# Fitting a helical minibinder to a recombinase surface

A protein surface that mixes greasy side chains with exposed backbone poses a double problem. A partner must shield the nonpolar patches from water while satisfying any polar groups it covers. The target here, a recombinase family protein from Pseudomonadota (possibly a single domain of it), offered such a surface to a 77-residue minibinder. Every structure and binding effect described below came from computation, and none was measured.

Target sequence: MARISYYRCSSDTQSIEAQRAALGGQFDREFSDEGVSGATLAADRPGFAKLLSFIRDGDSLHLYALDRLGRDALDVQATVRKLLEMGVTIDVRGLGVNGGAKVGHSAA

Starting binder: MSLEERIKQAVLRDLRRRVEEVRRRFERELEREGRGNVRLRERQIMKLIAIPIAVHNYGKTGDPAHARLAYRLIREA

In silico complex, binder last:
Amino acid sequence: MARISYYRCSSDTQSIEAQRAALGGQFDREFSDEGVSGATLAADRPGFAKLLSFIRDGDSLHLYALDRLGRDALDVQATVRKLLEMGVTIDVRGLGVNGGAKVGHSAA
Amino acid sequence: MSLEERIKQAVLRDLRRRVEEVRRRFERELEREGRGNVRLRERQIMKLIAIPIAVHNYGKTGDPAHARLAYRLIREA
Repeated sequence: MARISYYRCSSDTQSIEAQRAALGGQFDREFSDEGVSGATLAADRPGFAKLLSFIRDGDSLHLYALDRLGRDALDVQATVRKLLEMGVTIDVRGLGVNGGAKVGHSAA
Repeated sequence: MSLEERIKQAVLRDLRRRVEEVRRRFERELEREGRGNVRLRERQIMKLIAIPIAVHNYGKTGDPAHARLAYRLIREA
């Protein structure tokens, strides 16, 4: 049973290091997509595609936010369904910009 | 079957029932409100994705933290 992390960032100011630090950093394998727009379908992301070929039943996938798994809610839904059908657990800190816990909202 | 497994199955049954109640409420709200608020609809869909993840994680691991998260997400939905 492997603990696997996935990170995605565009080429701007956000950093995979910040996402990694937020997750705690004790993973058996890490996959990432640097410089990949959030508008890209999850299946078209090179790092995520490699993750899907590696991850197996009983593994856990760890993400900074649920929106890392797709370009929109429908893409996220399809991606999640596939992972759950594989027997993977999904551990997220939040839903992302449109769907959930905002740090500024809870921190104010 | 063990006591721990009986408790887990009872909690899963309760969580699955509550997920269906939330889903039916959202469907009813969408029927009433129409199609005017796409961003609200997307937020609701993301919540409807996150809740089954927590329920699935609890079923796979038996870790009660996942059940607590599922109940919290349901309450906040």

The binder's second helix ran across helical target residues L66, A73 and V80 toward a strand bearing target T89 and I90. Each candidate was made from, and compared with, the baseline, the best design up to that point. Mutations always refer to the binder, and target residues are marked as such.

## The second helix and its surroundings

The first candidate was E42Q/R43Q/I53K. E42 had hydrogen-bonded to the backbone of target A73, R43 had no lasting partner, and I53 had nestled against target L66, V80 and I90. It came out far behind in the prediction, with no reliable binding arrangement. Burying a charged lysine among nonpolar side chains was the likeliest cost, although the glutamines were not tested separately.

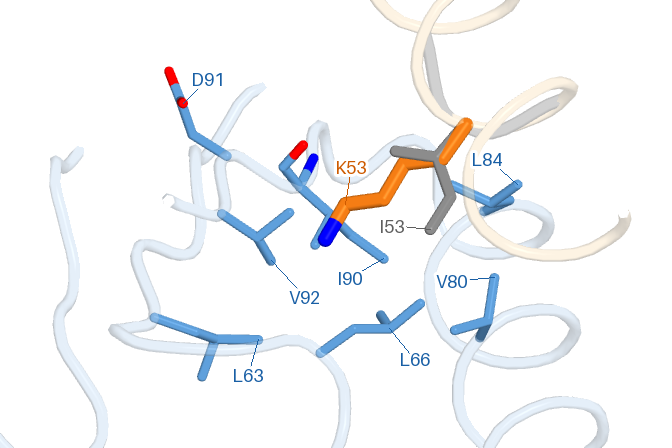
I53K, overlaid on the earlier design's pose near target L66, V80 and I90, with the old side chain gray, the new one orange and target residues blue. Here and below, any dashes link polar atoms that lie close in one sampled model; the description keeps to bonds found in a majority of the models.

E4A/R39A/A65G altered one residue in each helix, none in steady contact with the target. The prediction put this candidate ahead, and it became the baseline, passing all three mutations to later candidates. G65 brushed target V97, while the new alanines touched nothing consistently. So faint a contact does not explain the gain.

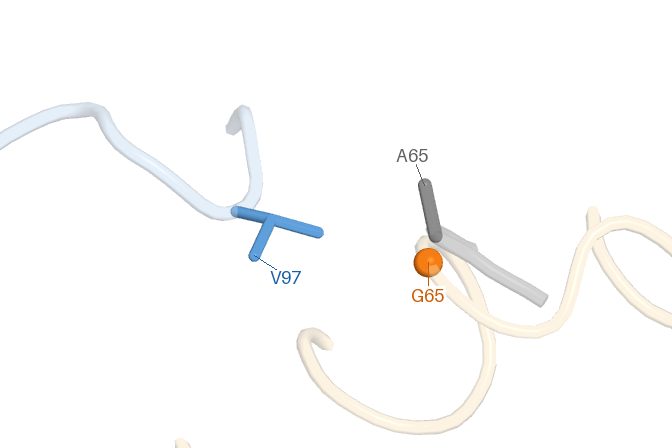
A65G beside target V97.

Next came A50L/K60L/R68E. A50 had grazed target L66 and L95, and R68 had no regular contact. K60 had formed a salt bridge with target D57 while resting against target G87 and T89. This candidate came out behind in the prediction. L50 pressed more fully against both target leucines and L60 still met target G87 and T89, but the salt bridge vanished, as did the contact of binder H56 with target T89. The added nonpolar contact may not have repaid the lost charge pair.

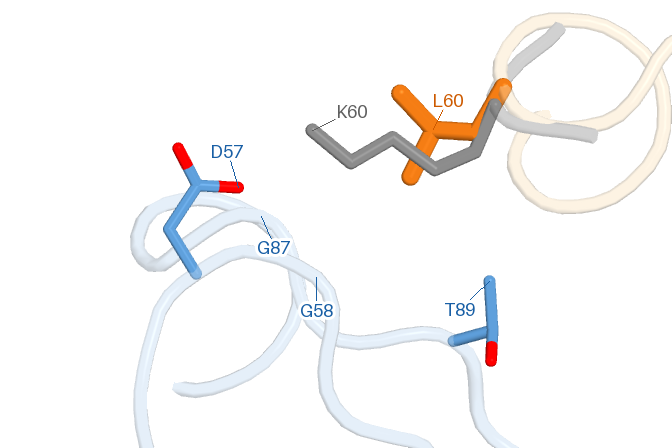
K60L with target D57, G87 and T89.

M46R/H56Y/K60E changed that lysine along with M46, which had covered target L66, A73 and V76. H56 had lain against target L84 and T89 and hydrogen-bonded to the backbone of target V88. The candidate fell far behind in the prediction and could not be placed dependably. Arginine brought charge to a greasy patch, glutamate would face the like-charged target D57, and tyrosine could not copy histidine's geometry. Any of these might have been responsible.

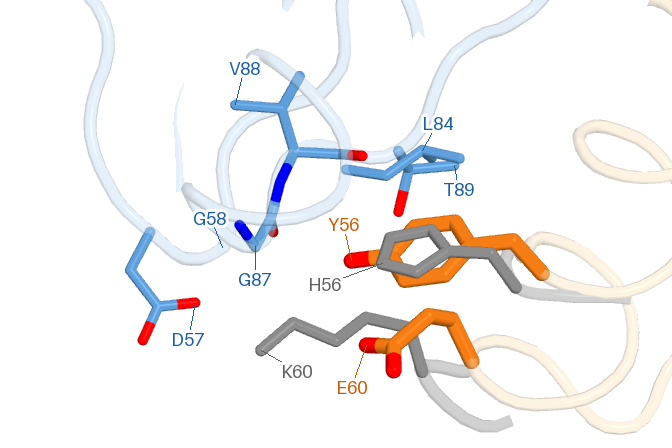
H56Y and K60E near target D57, L84, V88 and T89.

In E42S/I49Y/L69Y, the main contact at stake was that of I49 with target L66, V76, Q77 and V80. E42 only skimmed target D72 and A73 in this baseline, and L69, on the third helix, leaned on target L95. The prediction left this candidate far behind, with its placement unresolved. A tyrosine ring may have been too large for position 49, though the other mutations could have contributed.

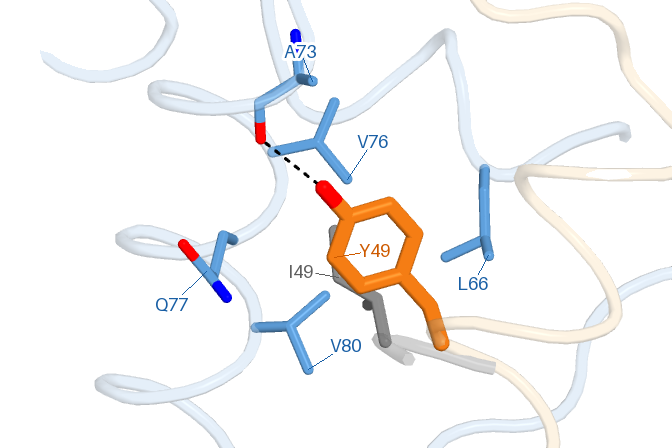
I49Y among target L66, V76, Q77 and V80.

## The strand edge and neighboring contacts

I53M/H56Y/N57S replaced a cluster of contacts. I53 had met target V80 and I90, H56 had bonded to the backbone at target V88, and N57 had bonded to the backbone at target I90 while touching target T89. It too finished far behind in the prediction, and no credible complex emerged. Backbone hydrogen bonds demand the right distance and angle, which the longer tyrosine and shorter serine plausibly missed.

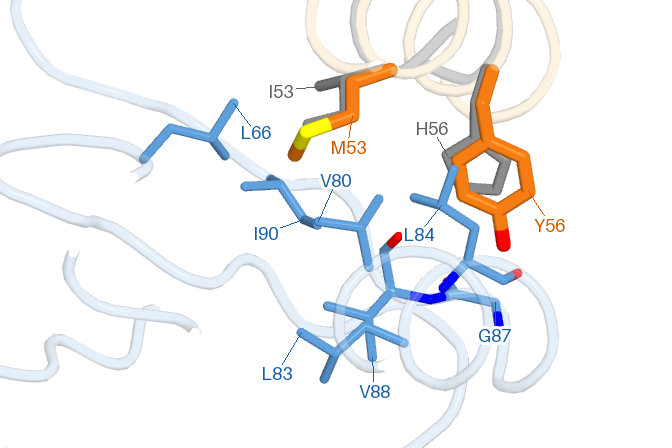
I53M and H56Y, overlaid on the earlier design's pose near target V80, L84, V88 and I90.

A50S/H56M/R72L combined changes at the lightly engaged A50 and strand-binding H56 with one at R72, which had hydrogen-bonded to the backbone of target V97 and G99. In the prediction it came out far behind. S50 kept its faint contacts and M56 still lay against target L84 and T89, but the bond to target V88 was gone and L72 found no partner. Binder E42 and M46 gained contacts elsewhere. Since R72 later proved replaceable, the missing histidine bond was a stronger suspect.

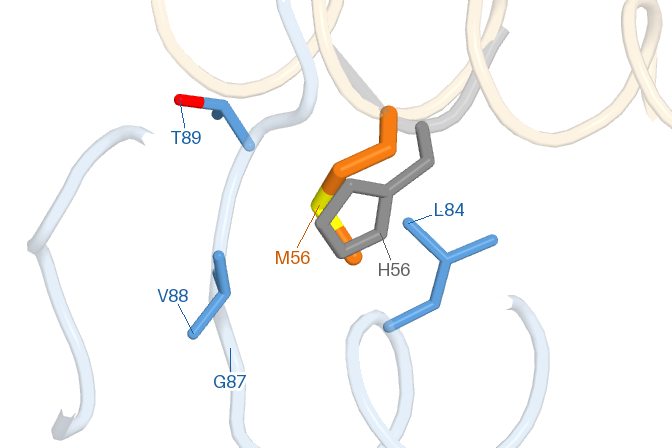
H56M with target L84, V88 and T89.

A50G/H56R/K60Y removed the methyl group near target L66 and L95, the histidine bonded to target V88, and the lysine paired with target D57. This candidate ended far behind in the prediction, without a trustworthy pose. Glycine tends to loosen a helix, tyrosine lacks lysine's charge, and arginine reaches farther than histidine, so several causes were possible.

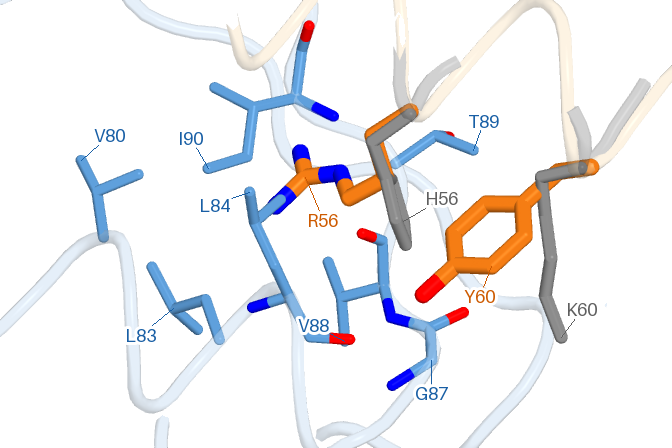
H56R and K60Y, overlaid on the earlier design's pose near target L84, G87, V88 and T89.

The next candidate was I45F/N57H/L69S. I45 had touched target A73, N57 had held target T89 and I90, and L69 had met target L95. It came out far behind in the prediction. F45 still met target A73, H57 kept the backbone bond and reached target V97, and S69 bonded to the backbone of target G96. However, the binder moved, and K60 lost touch with target G87 and T89. The larger rings may have made their contacts at the expense of the overall fit.

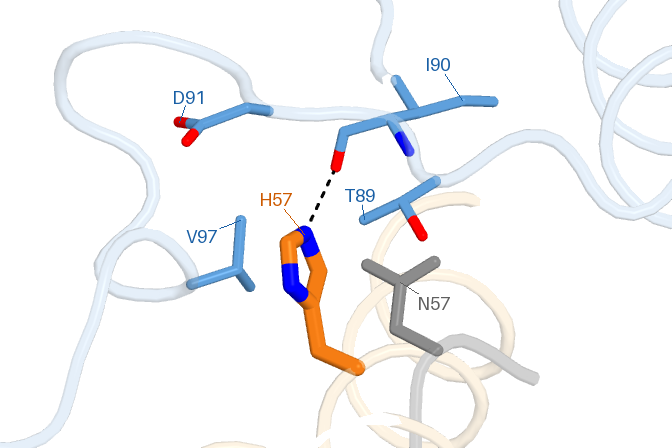
N57H with target T89, I90 and V97.

I53M/R72M/L73D changed the isoleucine against target V80 and I90, the arginine bonded to target V97 and G99, and a leucine that grazed target L95. The prediction placed it far behind. The binder settled differently, with M53 touching target L84 and I90 but no longer V80. M72 only brushed target V97, and D73 had no partner. Flexible methionine may have fitted less snugly than branched isoleucine, though the accompanying losses clouded that reading.

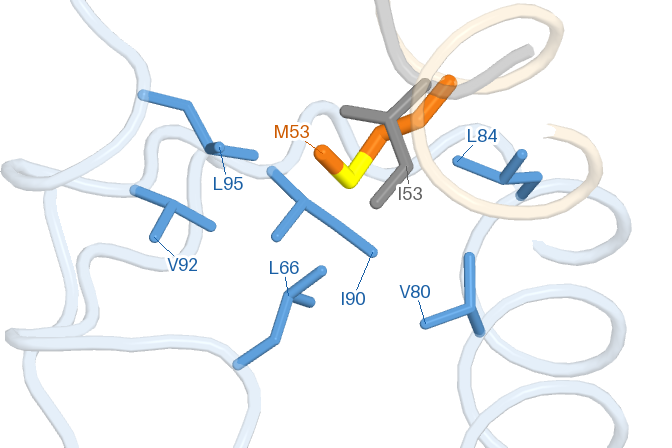
I53M among target V80, L84 and I90.

A50F/H56W/R72Q put large rings in place of the alanine near target L66 and L95 and the histidine on target V88, and shortened the arginine bonded to target V97 and G99. This candidate trailed far behind in the prediction, and its position on the target was uncertain. Crowding was a reasonable explanation, together with another disruption of the histidine's bond.

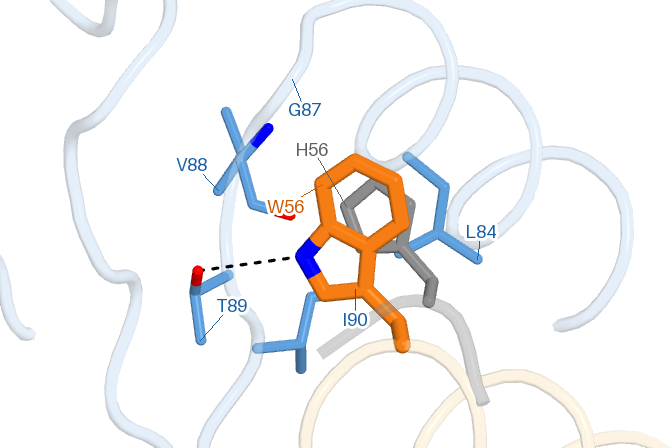
H56W near target L84, V88 and T89.

## The third helix and the target loop

E42T/R72E/L73V reversed the charge of the loop-binding R72 and trimmed residues that had grazed target D72 and A73 (E42) and target L95 (L73). It came out about level in the prediction, and the baseline stayed. E72 was modelled with a backbone bond to target G99, while T42 and V73 made only faint contacts. Positive charge at position 72 therefore seemed dispensable, perhaps because the loop could accept another polar partner.

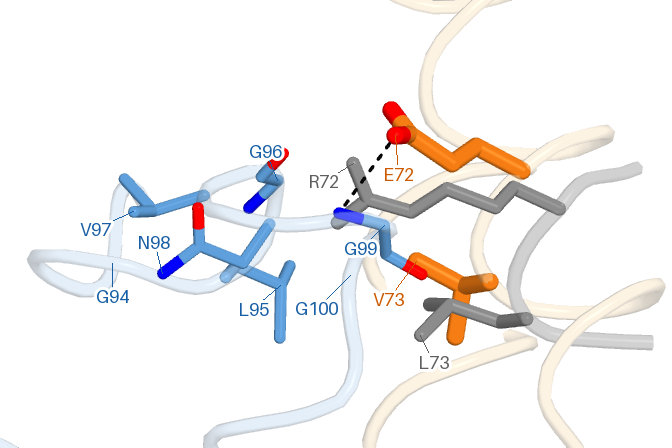
R72E and L73V beside target L95, V97 and G99.

G65K/L69N replaced the glycine that brushed target V97 and the leucine against target L95. The prediction scarcely separated it from the baseline, which was retained. Neither new residue engaged the target, although binder M46 gained contact with target D67. Both original contacts appeared to matter little.

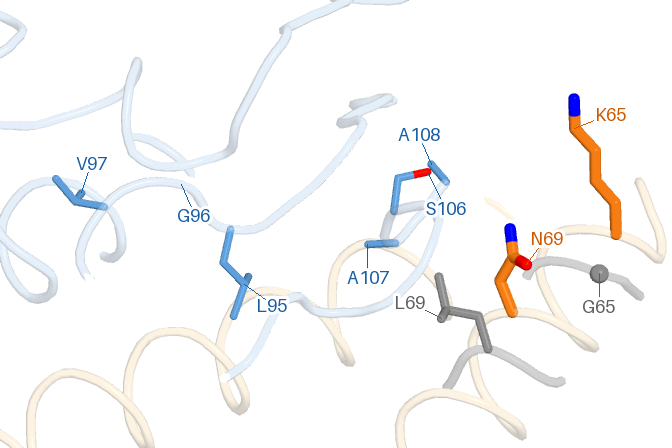
G65K and L69N near target L95, G96 and V97.

L69I/L73Q changed both leucines facing target L95, the first in firm contact and the second only just touching. Again the candidate drew roughly level in the prediction and was not carried forward. The binder repositioned and neither replacement held a contact, further suggesting that this nonpolar patch was secondary.

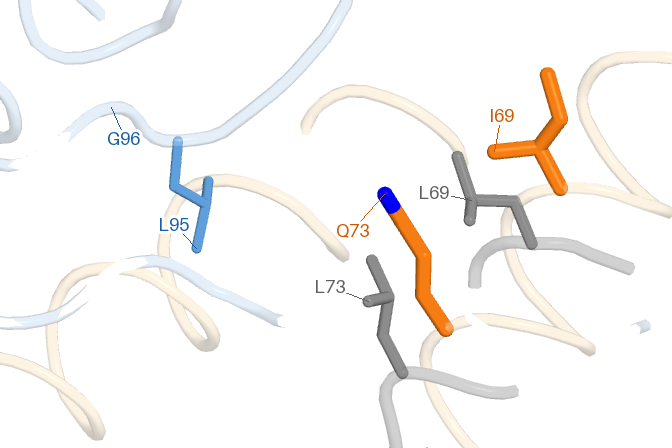
L69I and L73Q near target L95 and G96.

R68K/L69F paired a conservative change at R68, which had no steady partner, with a ring in place of the leucine on target L95. This one came out behind in the prediction. K68 stayed unengaged, whereas F69 touched target L95 and also G96. The contacts gave no clear reason for the loss, though the ring may have been awkwardly bulky.

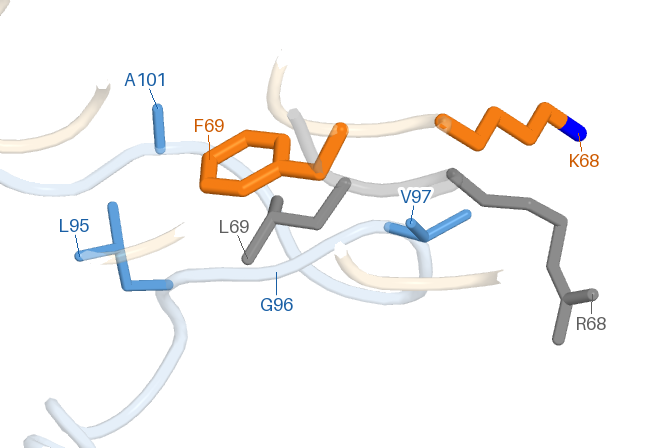
R68K and L69F near target L95 and G96.

## Along the second helix

E42D/I45L/N57Q made modest changes to the glutamate grazing target D72 and A73, the isoleucine on target A73, and the asparagine at target T89 and I90. The prediction put it behind the baseline. D42 lost contact, while L45 and Q57 kept their predecessors' partners in a displaced pose. Glutamine's extra methylene may have preserved the backbone bond only by nudging the helix aside.

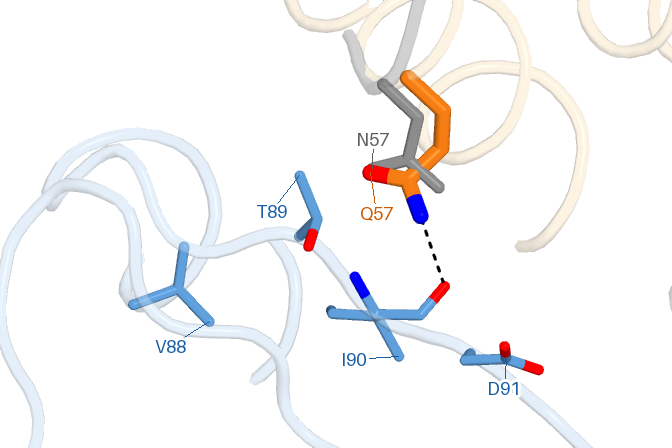
N57Q with target T89 and I90.

R35Y/I49T changed a loop arginine with no steady target contact and the isoleucine spanning target L66, V76, Q77 and V80. It came out ahead in the prediction and became the baseline. Y35 remained unengaged, and T49 touched only target Q77 and V80. Elsewhere, binder R72 lay against target G96 and bonded to its backbone, and binder L73 closed on target L95. Threonine, smaller but still branched, may have let the helices seat better, consistent with the earlier tyrosine result. A contribution from Y35 could not be excluded.

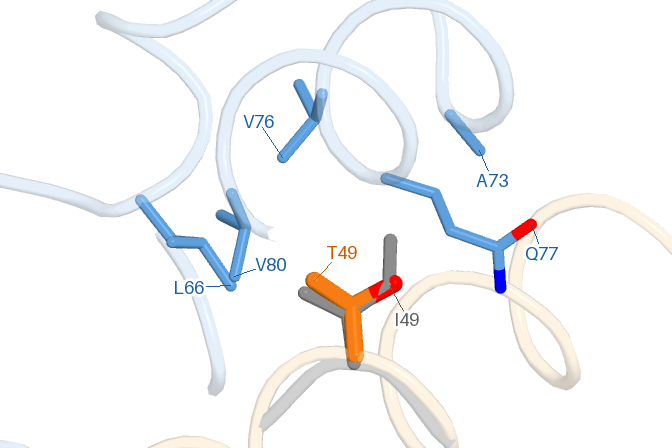
I49T among target L66, V76, Q77 and V80.

## What the surface asked of a binder

That candidate was the best overall, carrying E4A/R35Y/R39A/I49T/A65G. It came out far ahead of the starting design in the prediction, with a confidently modelled interface.

Final binder: MSLAERIKQAVLRDLRRRVEEVRRRFERELEREGYGNVALRERQIMKLTAIPIAVHNYGKTGDPGHARLAYRLIREA

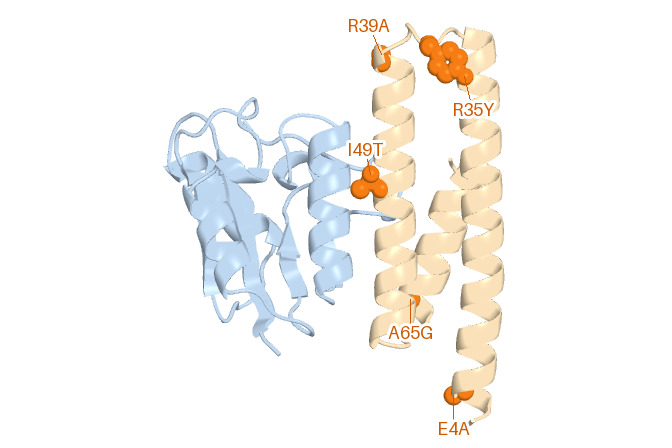
The final complex, with the target pale blue, the binder pale orange and side chains that differ from the start as orange spheres.

Because mutations came in groups, the preferences of single positions remained inferences. The predictions favored a nonpolar core on the second helix, with I45 near target A73, M46 over target L66 and V76, and I53 against target L66, V80 and I90. Between them, they favored compact side chains, threonine at 49 and alanine at 50.

At the strand edge, the predictions favored polar groups of well-matched reach: H56 for the backbone of target V88, N57 for the backbone of target I90, and positively charged K60 for target D57. Every candidate that altered one of these fell behind. The third helix was more tolerant, accepting arginine or glutamate at 72 and some polar replacements at 69 and 73. The changes to avoid, by these predictions, were charge in the nonpolar core, large rings at close-fitting positions, and nonpolar contact gained at the cost of the strand-edge hydrogen bonds or salt bridge.